This site on a bacterial (2Fe-2S)-binding protein posed a problem of mixed chemistry. Its strands presented nonpolar side chains and open backbone groups, with acidic residues and an arginine close by, so a nanobody had to cover a greasy surface while accommodating the charges around it.

Target sequence: MSWEAICLVSALPVNELQEFMTSDGALVIVMHNALDEIKVYQGLCPHQRRSLADGYLGNNLLTCAAHMWQFDLQNGKGVNGTDCNLASYPTKIDGDQLMIDASAVEANSLW

Starting nanobody: DVQLQASGGGSVQAGGSLRLSCVASQNIDDSWLMGWYRQVPGSQRERVALITIKYILYAGSVEGRFTISRDNAKNSIYLQMNNLKPEDSAVYYCRATYRAEYWGQGTQVTVSS

Structure prediction before any mutation:
């Protein structure tokens, strides 16, 4: 396990995606939802080399801008014909720091 | 906090070139996620280019024409824009992220046909 700070919790707007970078340069997306849960997933679309932060968010459903693959941000699962899930990162909060463990996480990719 | 100053915009004919600069008020290094975004009034802000320690991403509409670069010694990133098209007209913003996100004020690019 290798915990690293990714962002400040106080910097996260509710129900909006935010994009950050891990210490080794991987993109992640962070979602702080209305139930005060924080979800962290891979930031690159598994289908195309495209940032998911460029996608469209509605009703906790993220649609990738490239080919309209859709993911349920409650659990990272592909929906509506999407063949792949988003990899999720373990999280914990230390003061105002949102910490993730990227050491065991490999982003899903078909490209 | 971090202040970002974008500059280099202007008016240019289609086919022309511009180089945008973004200077940070404090030292930046490769641990900072840096990028360029653009916005046309009434539309959502879109990513143009992104640079990390691992890779560079471009919007499909600009790939092959735009180049993002980073000069950490000058606390700066750049966007070289070649073969400009009227569709590239927008306000261009730089973004920097390290534990929080920071935005520049923007610089206008206008490409006439």
């Amino acid at each position: 396990m290798s915990w690293e700070a990714i962002c400040l919790v106080s910097a996260l707007p509710v129900n909006e995606l935010q994009e950050f970078m891990t210490s080794d340069g991987a993109l992640v997306i962070v979602m702080h939802n209305a139930l005060d849960e924080i979800k962290v997933y891979q930031g690159l679309c598994p289908h195309q080399r495209r940032s998911l932060a460029d996608g469209y968010l509605g009703n906790n459903l993220l649609t990738c801008a490239a080919h309209m693959w859709q993911f349920d941000l409650q659990n990272g699962k592909g929906v509506n014909g999407t063949d792949c899930n988003l990899a999720s990162y373990p999280t914990k909060i230390d003061g105002d720091q949102l910490m993730i463990d990227a050491s065991a996480v490999e982003a899903n990719s078909l490209w | 906090d971090v202040q970002l100053q974008a500059s280099g915009g202007g008016s240019v004919q289609a086919g022309g070139s511009l180089r945008l600069s973004c200077v940070a008020s404090q030292n930046i290094d490769d641990s900072w996620l840096m990028g360029w975004y653009r916005q046309v009034p009434g539309s959502q802000r879109e990513r143009v280019a992104l640079i990390t320690i691992k890779y560079i991403l471009y919007a499909g509409s600009v790939e092959g024409r735009f180049t993002i670069s980073r000069d950490n010694a000058k606390n700066s990133i750049y966007l070289q824009m070649n073969n400009l098209k009227p569709e590239d007209s927008a306000v261009y913003y730089c973004r920097a992220t390290y534990r929080a996100e920071y935005w520049g004020q923007g610089t206008q690019v206008t490409v006439s046909s």

Both chains are numbered sequentially, without an antibody scheme. All structures and outcomes were computed, and none was confirmed by experiment.

At the start, the binder's CDR1 lay over target E19 to M21, CDR2 around target L27, and CDR3 along target F20 and A5 to L8. Framework R47 formed salt bridges with target E19 and D54. Each mutant was made from the best design so far, the incumbent, and compared with it.

## Mutant 1: D30W, I53Y, R95F

Binder D30 had grazed target M21, I53 had rested on target D24 and G25, and R95 had held target E19 through a salt bridge and a hydrogen bond to its backbone. The mutant badly underperformed in silico. It could not be placed confidently, so the lost charge pair and the added aromatic bulk were only possible causes.

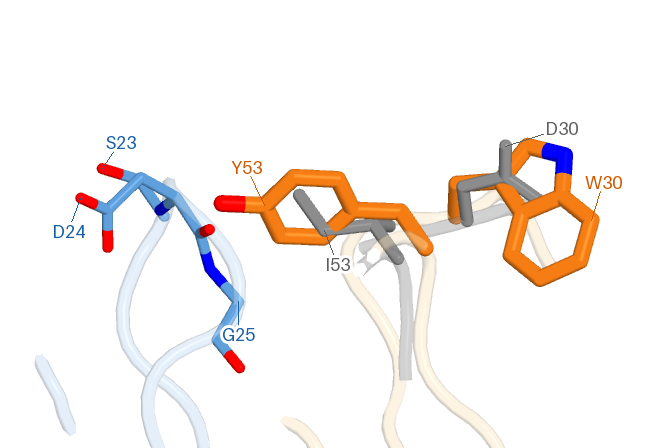
I53Y and D30W are laid onto the earlier pose near target S23, D24 and G25, with old side chains gray, new ones orange and target residues blue. These views use one predicted model apiece and draw its polar contacts as dashes; only those that persist from model to model count as bonds in the text.

## Mutant 2: L33I, R99M

Binder L33 had sat among target E19, F20, M21 and L27. R99 had lain against target A5 and C7, with hydrogen bonds to the backbones of A5 and L8. The modelled interface improved greatly, and this became the incumbent.

I33 kept the same partners. M99 gave up the A5 bond, retained the backbone pairing with L8 and covered target A5 through L8. An uncharged, flexible chain plausibly suited that nonpolar strand, although the two replacements were not tested apart.

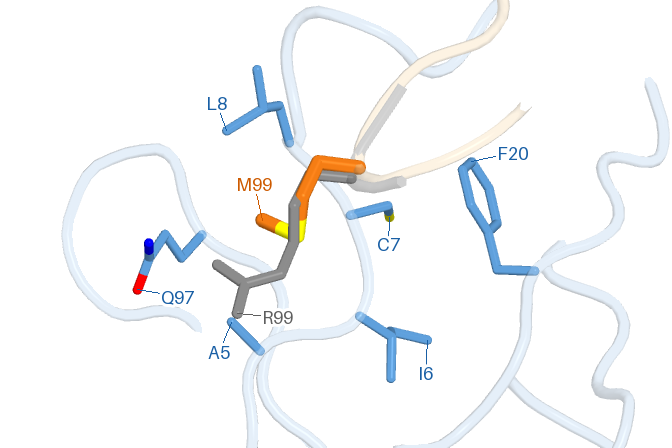
R99M is shown beside target A5, I6, C7 and L8.

## Mutant 3: I53L, E101P

Both positions were peripheral, with binder I53 brushing target M21 and G25, and E101 brushing target Q18. The pair outperformed the incumbent in silico and was carried forward. L53 had no stable partner and P101 only skimmed target A11 and Q18, so the contacts did not explain the gain.

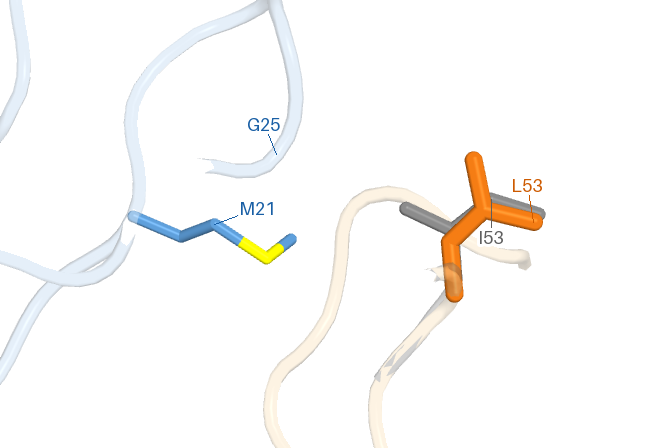
I53L is shown near target M21 and G25.

## Mutant 4: D29T, S31K

In CDR1, D29 had made no lasting contact and S31 had just reached target M21. The modelled interface was essentially unchanged, and the incumbent stayed. T29 and K31 were just as detached, suggesting that charge mattered little at these positions.

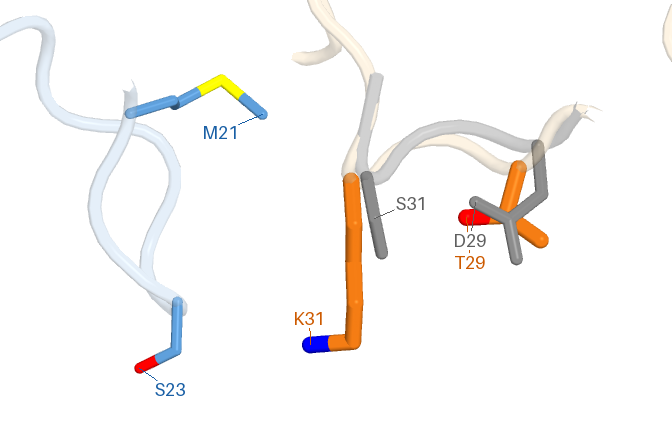
S31K and D29T appear with target M21 and S23.

## Mutant 5: D30S, S31K, W32A

All three original binder residues had lightly touched target M21. Together, the replacements were expected to hurt severely. S30 lost contact, K31 settled against M21, and A32 still grazed it. Since S31K had been tolerated before, suspicion fell on the other two; the tryptophan may have supported the loop's shape.

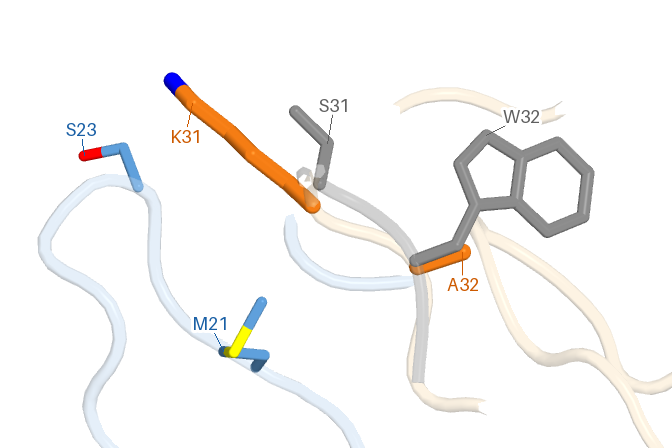
S31K and W32A are drawn near target M21 and S23.

## Mutant 6: W32S, T52R, I56L

Binder T52 had pressed on target M21, while W32 and I56 had skimmed target M21 and R49, respectively. The modelled interface deteriorated sharply, and no reliable binding arrangement emerged. A long, charged arginine may have fitted poorly beside the methionine, but losing the tryptophan was another candidate.

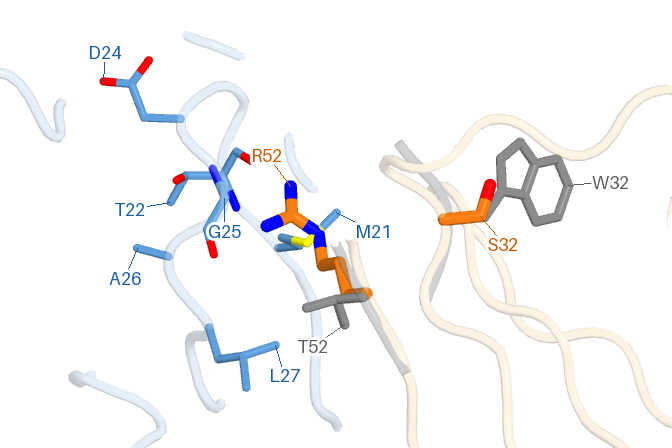
T52R and W32S are laid onto the earlier pose near target M21, D24, G25 and L27.

## Mutant 7: W32A, T97N

Binder T97 had leaned on target F20, and W32 had been at the fringe of target M21. This mutant underperformed in silico by a wide margin, even though N97 kept the F20 contact and added a hydrogen bond to the backbone of target E19. The result again hinted at a structural role for W32, without clearing the asparagine.

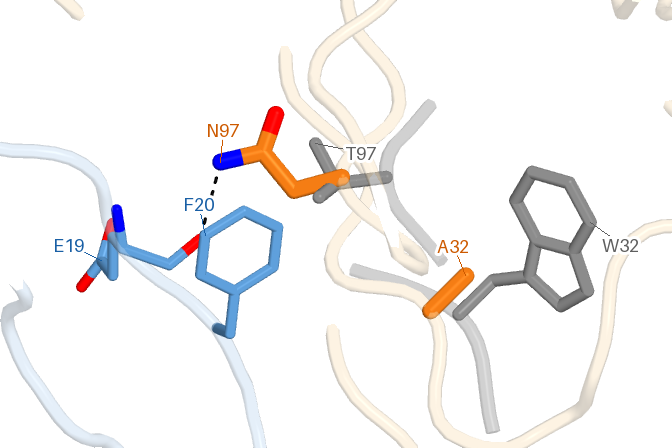
T97N and W32A are shown with target E19 and F20.

## Mutant 8: I33F, M99Y

Binder I33 had contacted target E19, F20, M21 and L27, while M99 had spanned target A5 to L8 and Q97. The two aromatic replacements were expected to hurt greatly. F33 lost L27, Y99 lost Q97, and binder R95 lost a hydrogen bond to target Q18. CDR2 meanwhile gained contacts with target G25 and L27, suggesting that the rings had shifted how the nanobody sat.

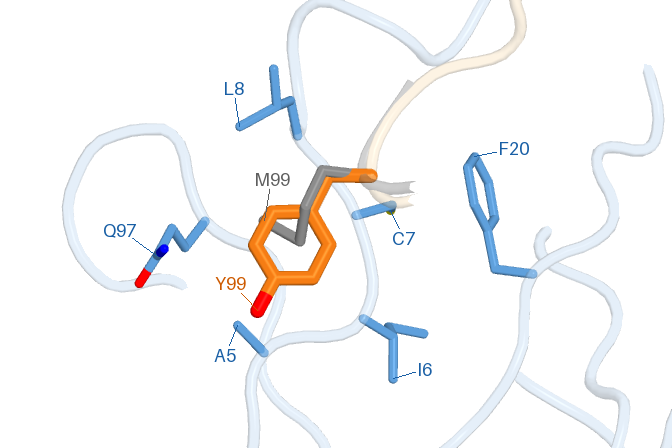
M99Y appears beside target A5 to L8, F20 and Q97.

## Mutant 9: D30S, S31T, L57K

Binder L57 had rested against target R49, with D30 and S31 brushing target M21. A large deterioration of the modelled interface followed. The CDR1 contacts stayed faint, and K57 formed a hydrogen bond to the backbone of R49. Placing a positive charge near that arginine may have cost more than the bond returned, though L57K was not isolated.

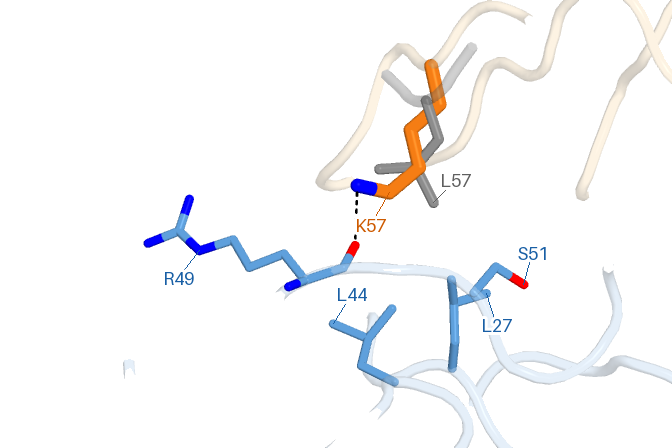
L57K is drawn with target L27, L44, R49 and S51.

## Mutant 10: D30T, S31G

Binder D30 and S31 had only marginal contact with target M21. In silico, the mutant ran level with the incumbent and was not adopted. T30 and G31 remained marginal, consistent with neither side chain carrying much of the interface.

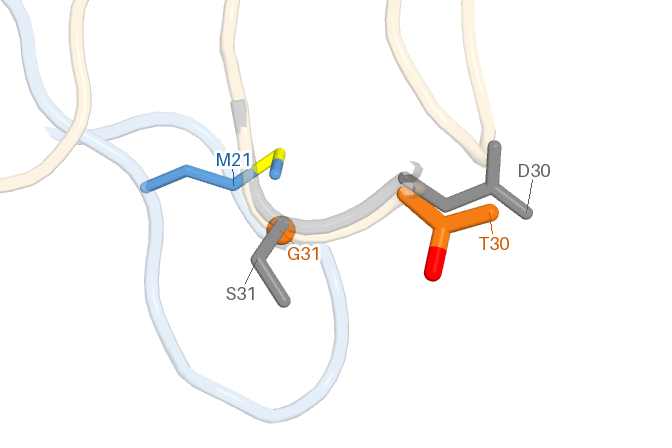
D30T and S31G are shown near target M21.

## Mutant 11: D29T, S31K, T52A

Binder T52 had lain against target M21, S31 had grazed it, and D29 had lacked a steady partner. The modelled interface improved, and all three replacements entered the incumbent.

A52 only lightly touched target M21 and L27, while binder L53 now rested on target G25. Because D29T and S31K together had been neutral on the same background, T52A was the likely source of the gain. Its smaller side chain may have let CDR2 settle closer.

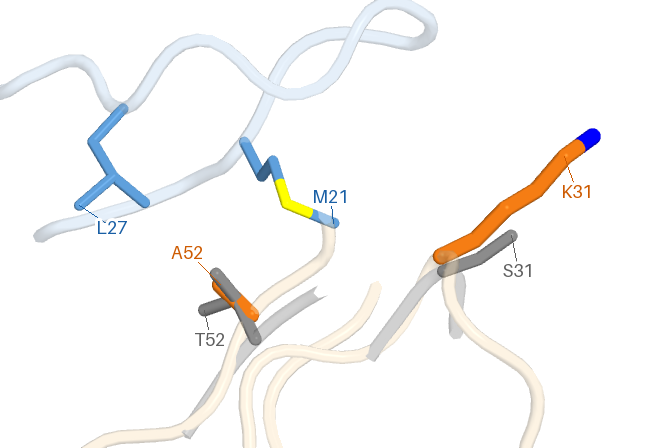
T52A and S31K appear with target M21 and L27.

## Mutant 12: L50W, Y55V

Binder L50 had scarcely reached target E19, whereas Y55 had covered target L27 and L44. The mutant heavily underperformed in silico. W50 gained contact with E19 and L27, but V55 kept only L27. Valine was probably too short to span both leucines, and the tryptophan may also have crowded the site.

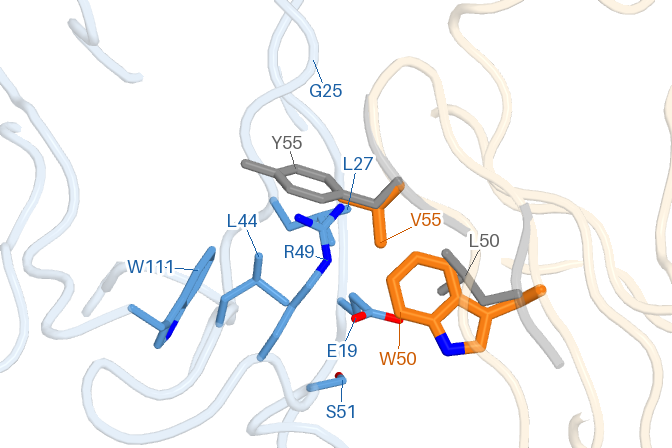
Y55V and L50W are drawn among target E19, L27, L44 and R49.

## Mutant 13: D30Y, L50Y, L53V

Binder D30 and L50 had skimmed target M21 and E19, respectively, and L53 had sat on target M21 and G25. This combination was expected to hurt substantially. Yet Y50 hydrogen-bonded to E19 and met target L27, while Y30 and V53 preserved the earlier contacts. These contacts left the loss unexplained, although bulk at position 50 was again a suspect.

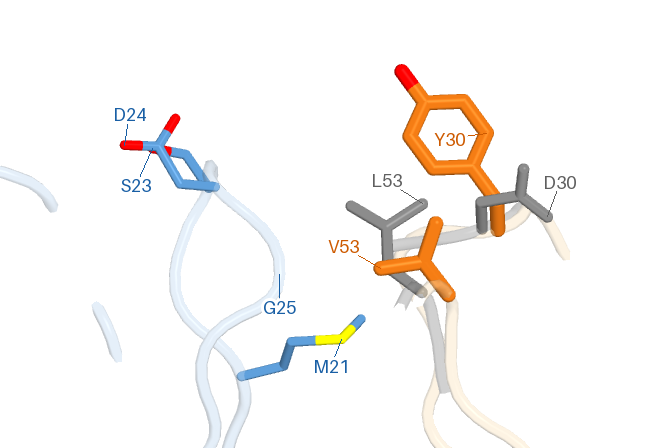
L53V and D30Y are shown near target M21, S23, D24 and G25.

## Mutant 14: I56E, M99A

Binder M99 had lain across target A5, C7, L8 and Q97, and I56 had brushed target R49. The modelled interface deteriorated. A99 retained the backbone hydrogen bond with L8 but none of the packing, and E56 found no stable partner, not even R49. The lost nonpolar coverage was the likeliest cause, though the glutamate could have contributed.

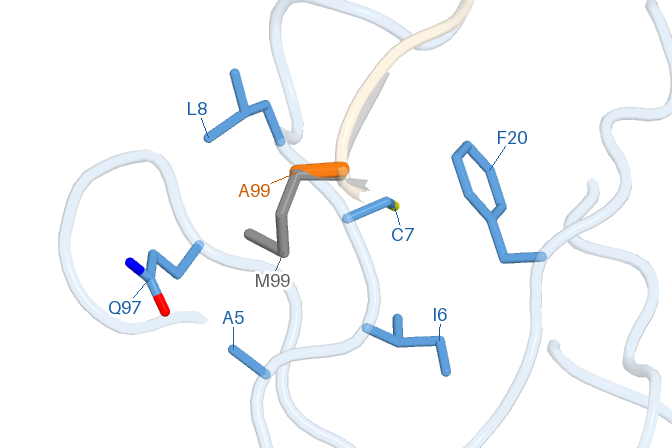
M99A appears beside target A5 to L8 and Q97.

## Mutant 15: Y55R, Y58I

Binder Y55 had bridged target L27 and L44, while Y58 had made no persistent contact. The mutant underperformed the incumbent in silico. R55 still reached both leucines, and binder K54 gained packing against target D24. However, the new arginine lay close to target R49, making repulsion a plausible explanation.

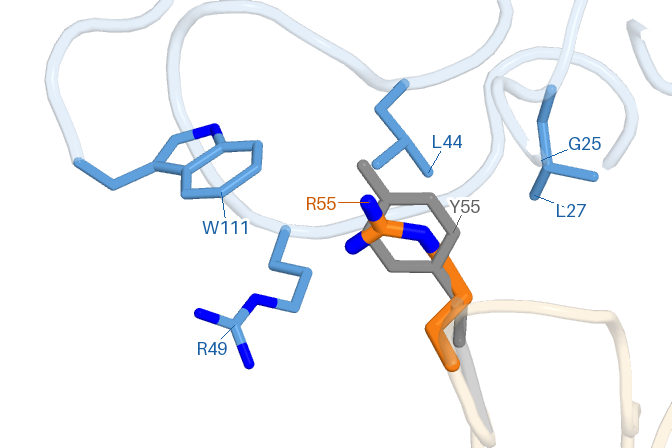
Y55R is drawn with target L27, L44 and R49.

## Mutant 16: Y55Q, I56P

Binder Y55 had rested on target L27 and L44, with neighbouring I56 grazing target R49. With both replaced, the modelled interface deteriorated steeply. Q55 left the leucines and, like P56, merely skimmed R49. Binder K54 also lost its hydrogen bond to the backbone of target D24 and its contact with G25. Removing the ring, constraining the backbone with proline, or both may have unseated CDR2.

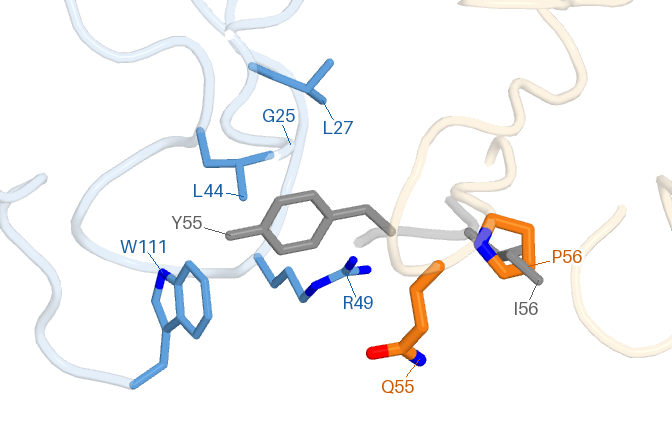
Y55Q and I56P are shown with target G25, L27, L44 and R49.

## Mutant 17: W32L, L50K

Binder W32 and L50 had made glancing contact with target M21 and E19, respectively. These replacements were expected to hurt. K50 formed a salt bridge with E19 and a hydrogen bond to target S51, but binder R47 lost those very interactions. The lysine apparently displaced an existing partner, and W32L may have added its own cost.

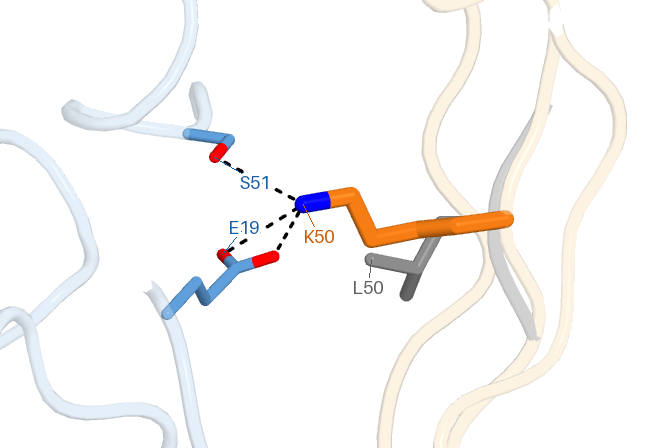
L50K appears next to target E19 and S51.

## Mutant 18: K31L, W32F

Binder K31 and W32 had both brushed target M21. The pair was expected to make little difference, so the incumbent was retained. L31 gained contact with target S23, and F32 still grazed M21. Phenylalanine may have preserved the support that an aromatic ring gave the loop.

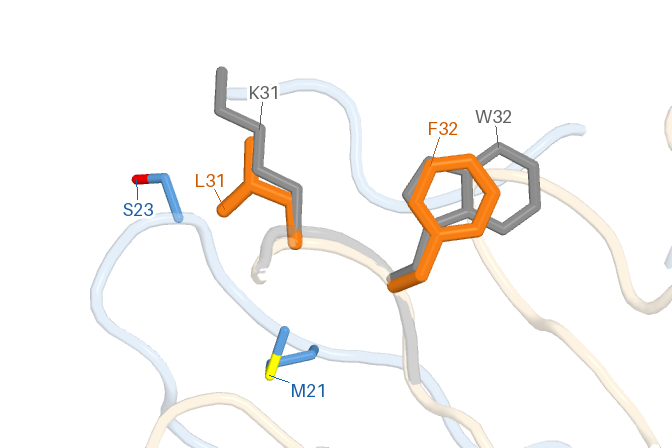
K31L and W32F are drawn near target M21 and S23.

## Mutant 19: I33V, I56L, R95K

Binder I33 had nestled among target E19, F20, M21 and L27, while I56 and R95 by then only skimmed target R49 and Q18, respectively. Conservative as the replacements were, the mutant strongly underperformed in silico. V33 lost E19 and L27, L56 had no steady contact, and K95 still grazed Q18. Valine may have underfilled the central patch, though the blame could not be divided.

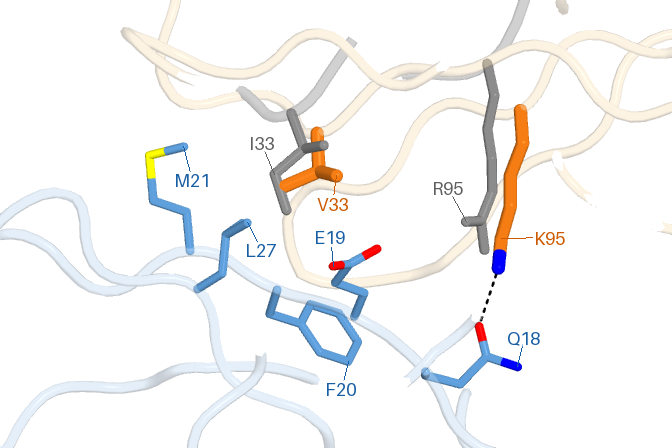
I33V and R95K are shown with target Q18 to M21 and L27.

## The resulting design

Mutant 11 was the best overall, carrying D29T, S31K, L33I, T52A, I53L, R99M and E101P. It far outperformed the starting nanobody in silico, and its interface was predicted with confidence.

Final sequence: DVQLQASGGGSVQAGGSLRLSCVASQNITDKWIMGWYRQVPGSQRERVALIALKYILYAGSVEGRFTISRDNAKNSIYLQMNNLKPEDSAVYYCRATYMAPYWGQGTQVTVSS

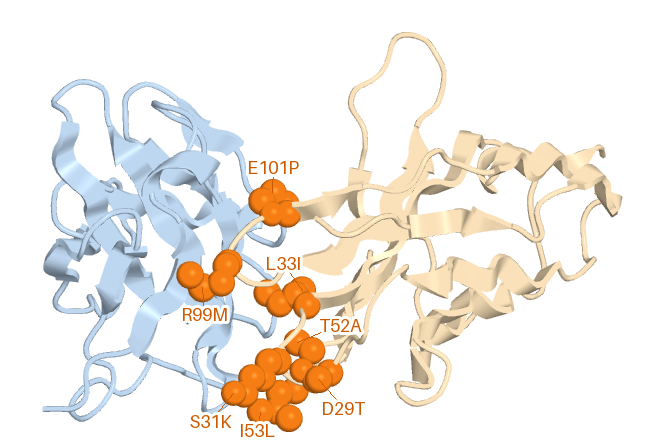
The final complex is shown with the target pale blue, the binder pale orange and side chains that differ from the start as orange spheres.

## What the predictions favored

Three binder positions carried much of the nonpolar interface. At 33, the predictions favored a medium aliphatic chain reaching target E19, F20, M21 and L27; mutants with valine or phenylalanine lost L27. At 99, they favored methionine along the target's A5 to L8 strand, with its backbone bonded to L8. At 55, tyrosine spanned target L27 and L44 without bringing a charge near R49.

Around this core, binder R47 paired with target E19 and D54, T97 covered target F20, L53 met target M21 and G25, and K54 bonded to the backbone of target D24. A small residue at binder position 52 and an aromatic one at 32 appeared preferable, while 29 to 31 tolerated several replacements.

Most of these preferences were inferred from combined replacements. With that caution, the predictions argued against bulky rings at binder position 50, a lysine there competing with R47, and positive charge at 55 or 57 beside target R49. They favored preserving the close nonpolar fit over collecting extra hydrogen bonds.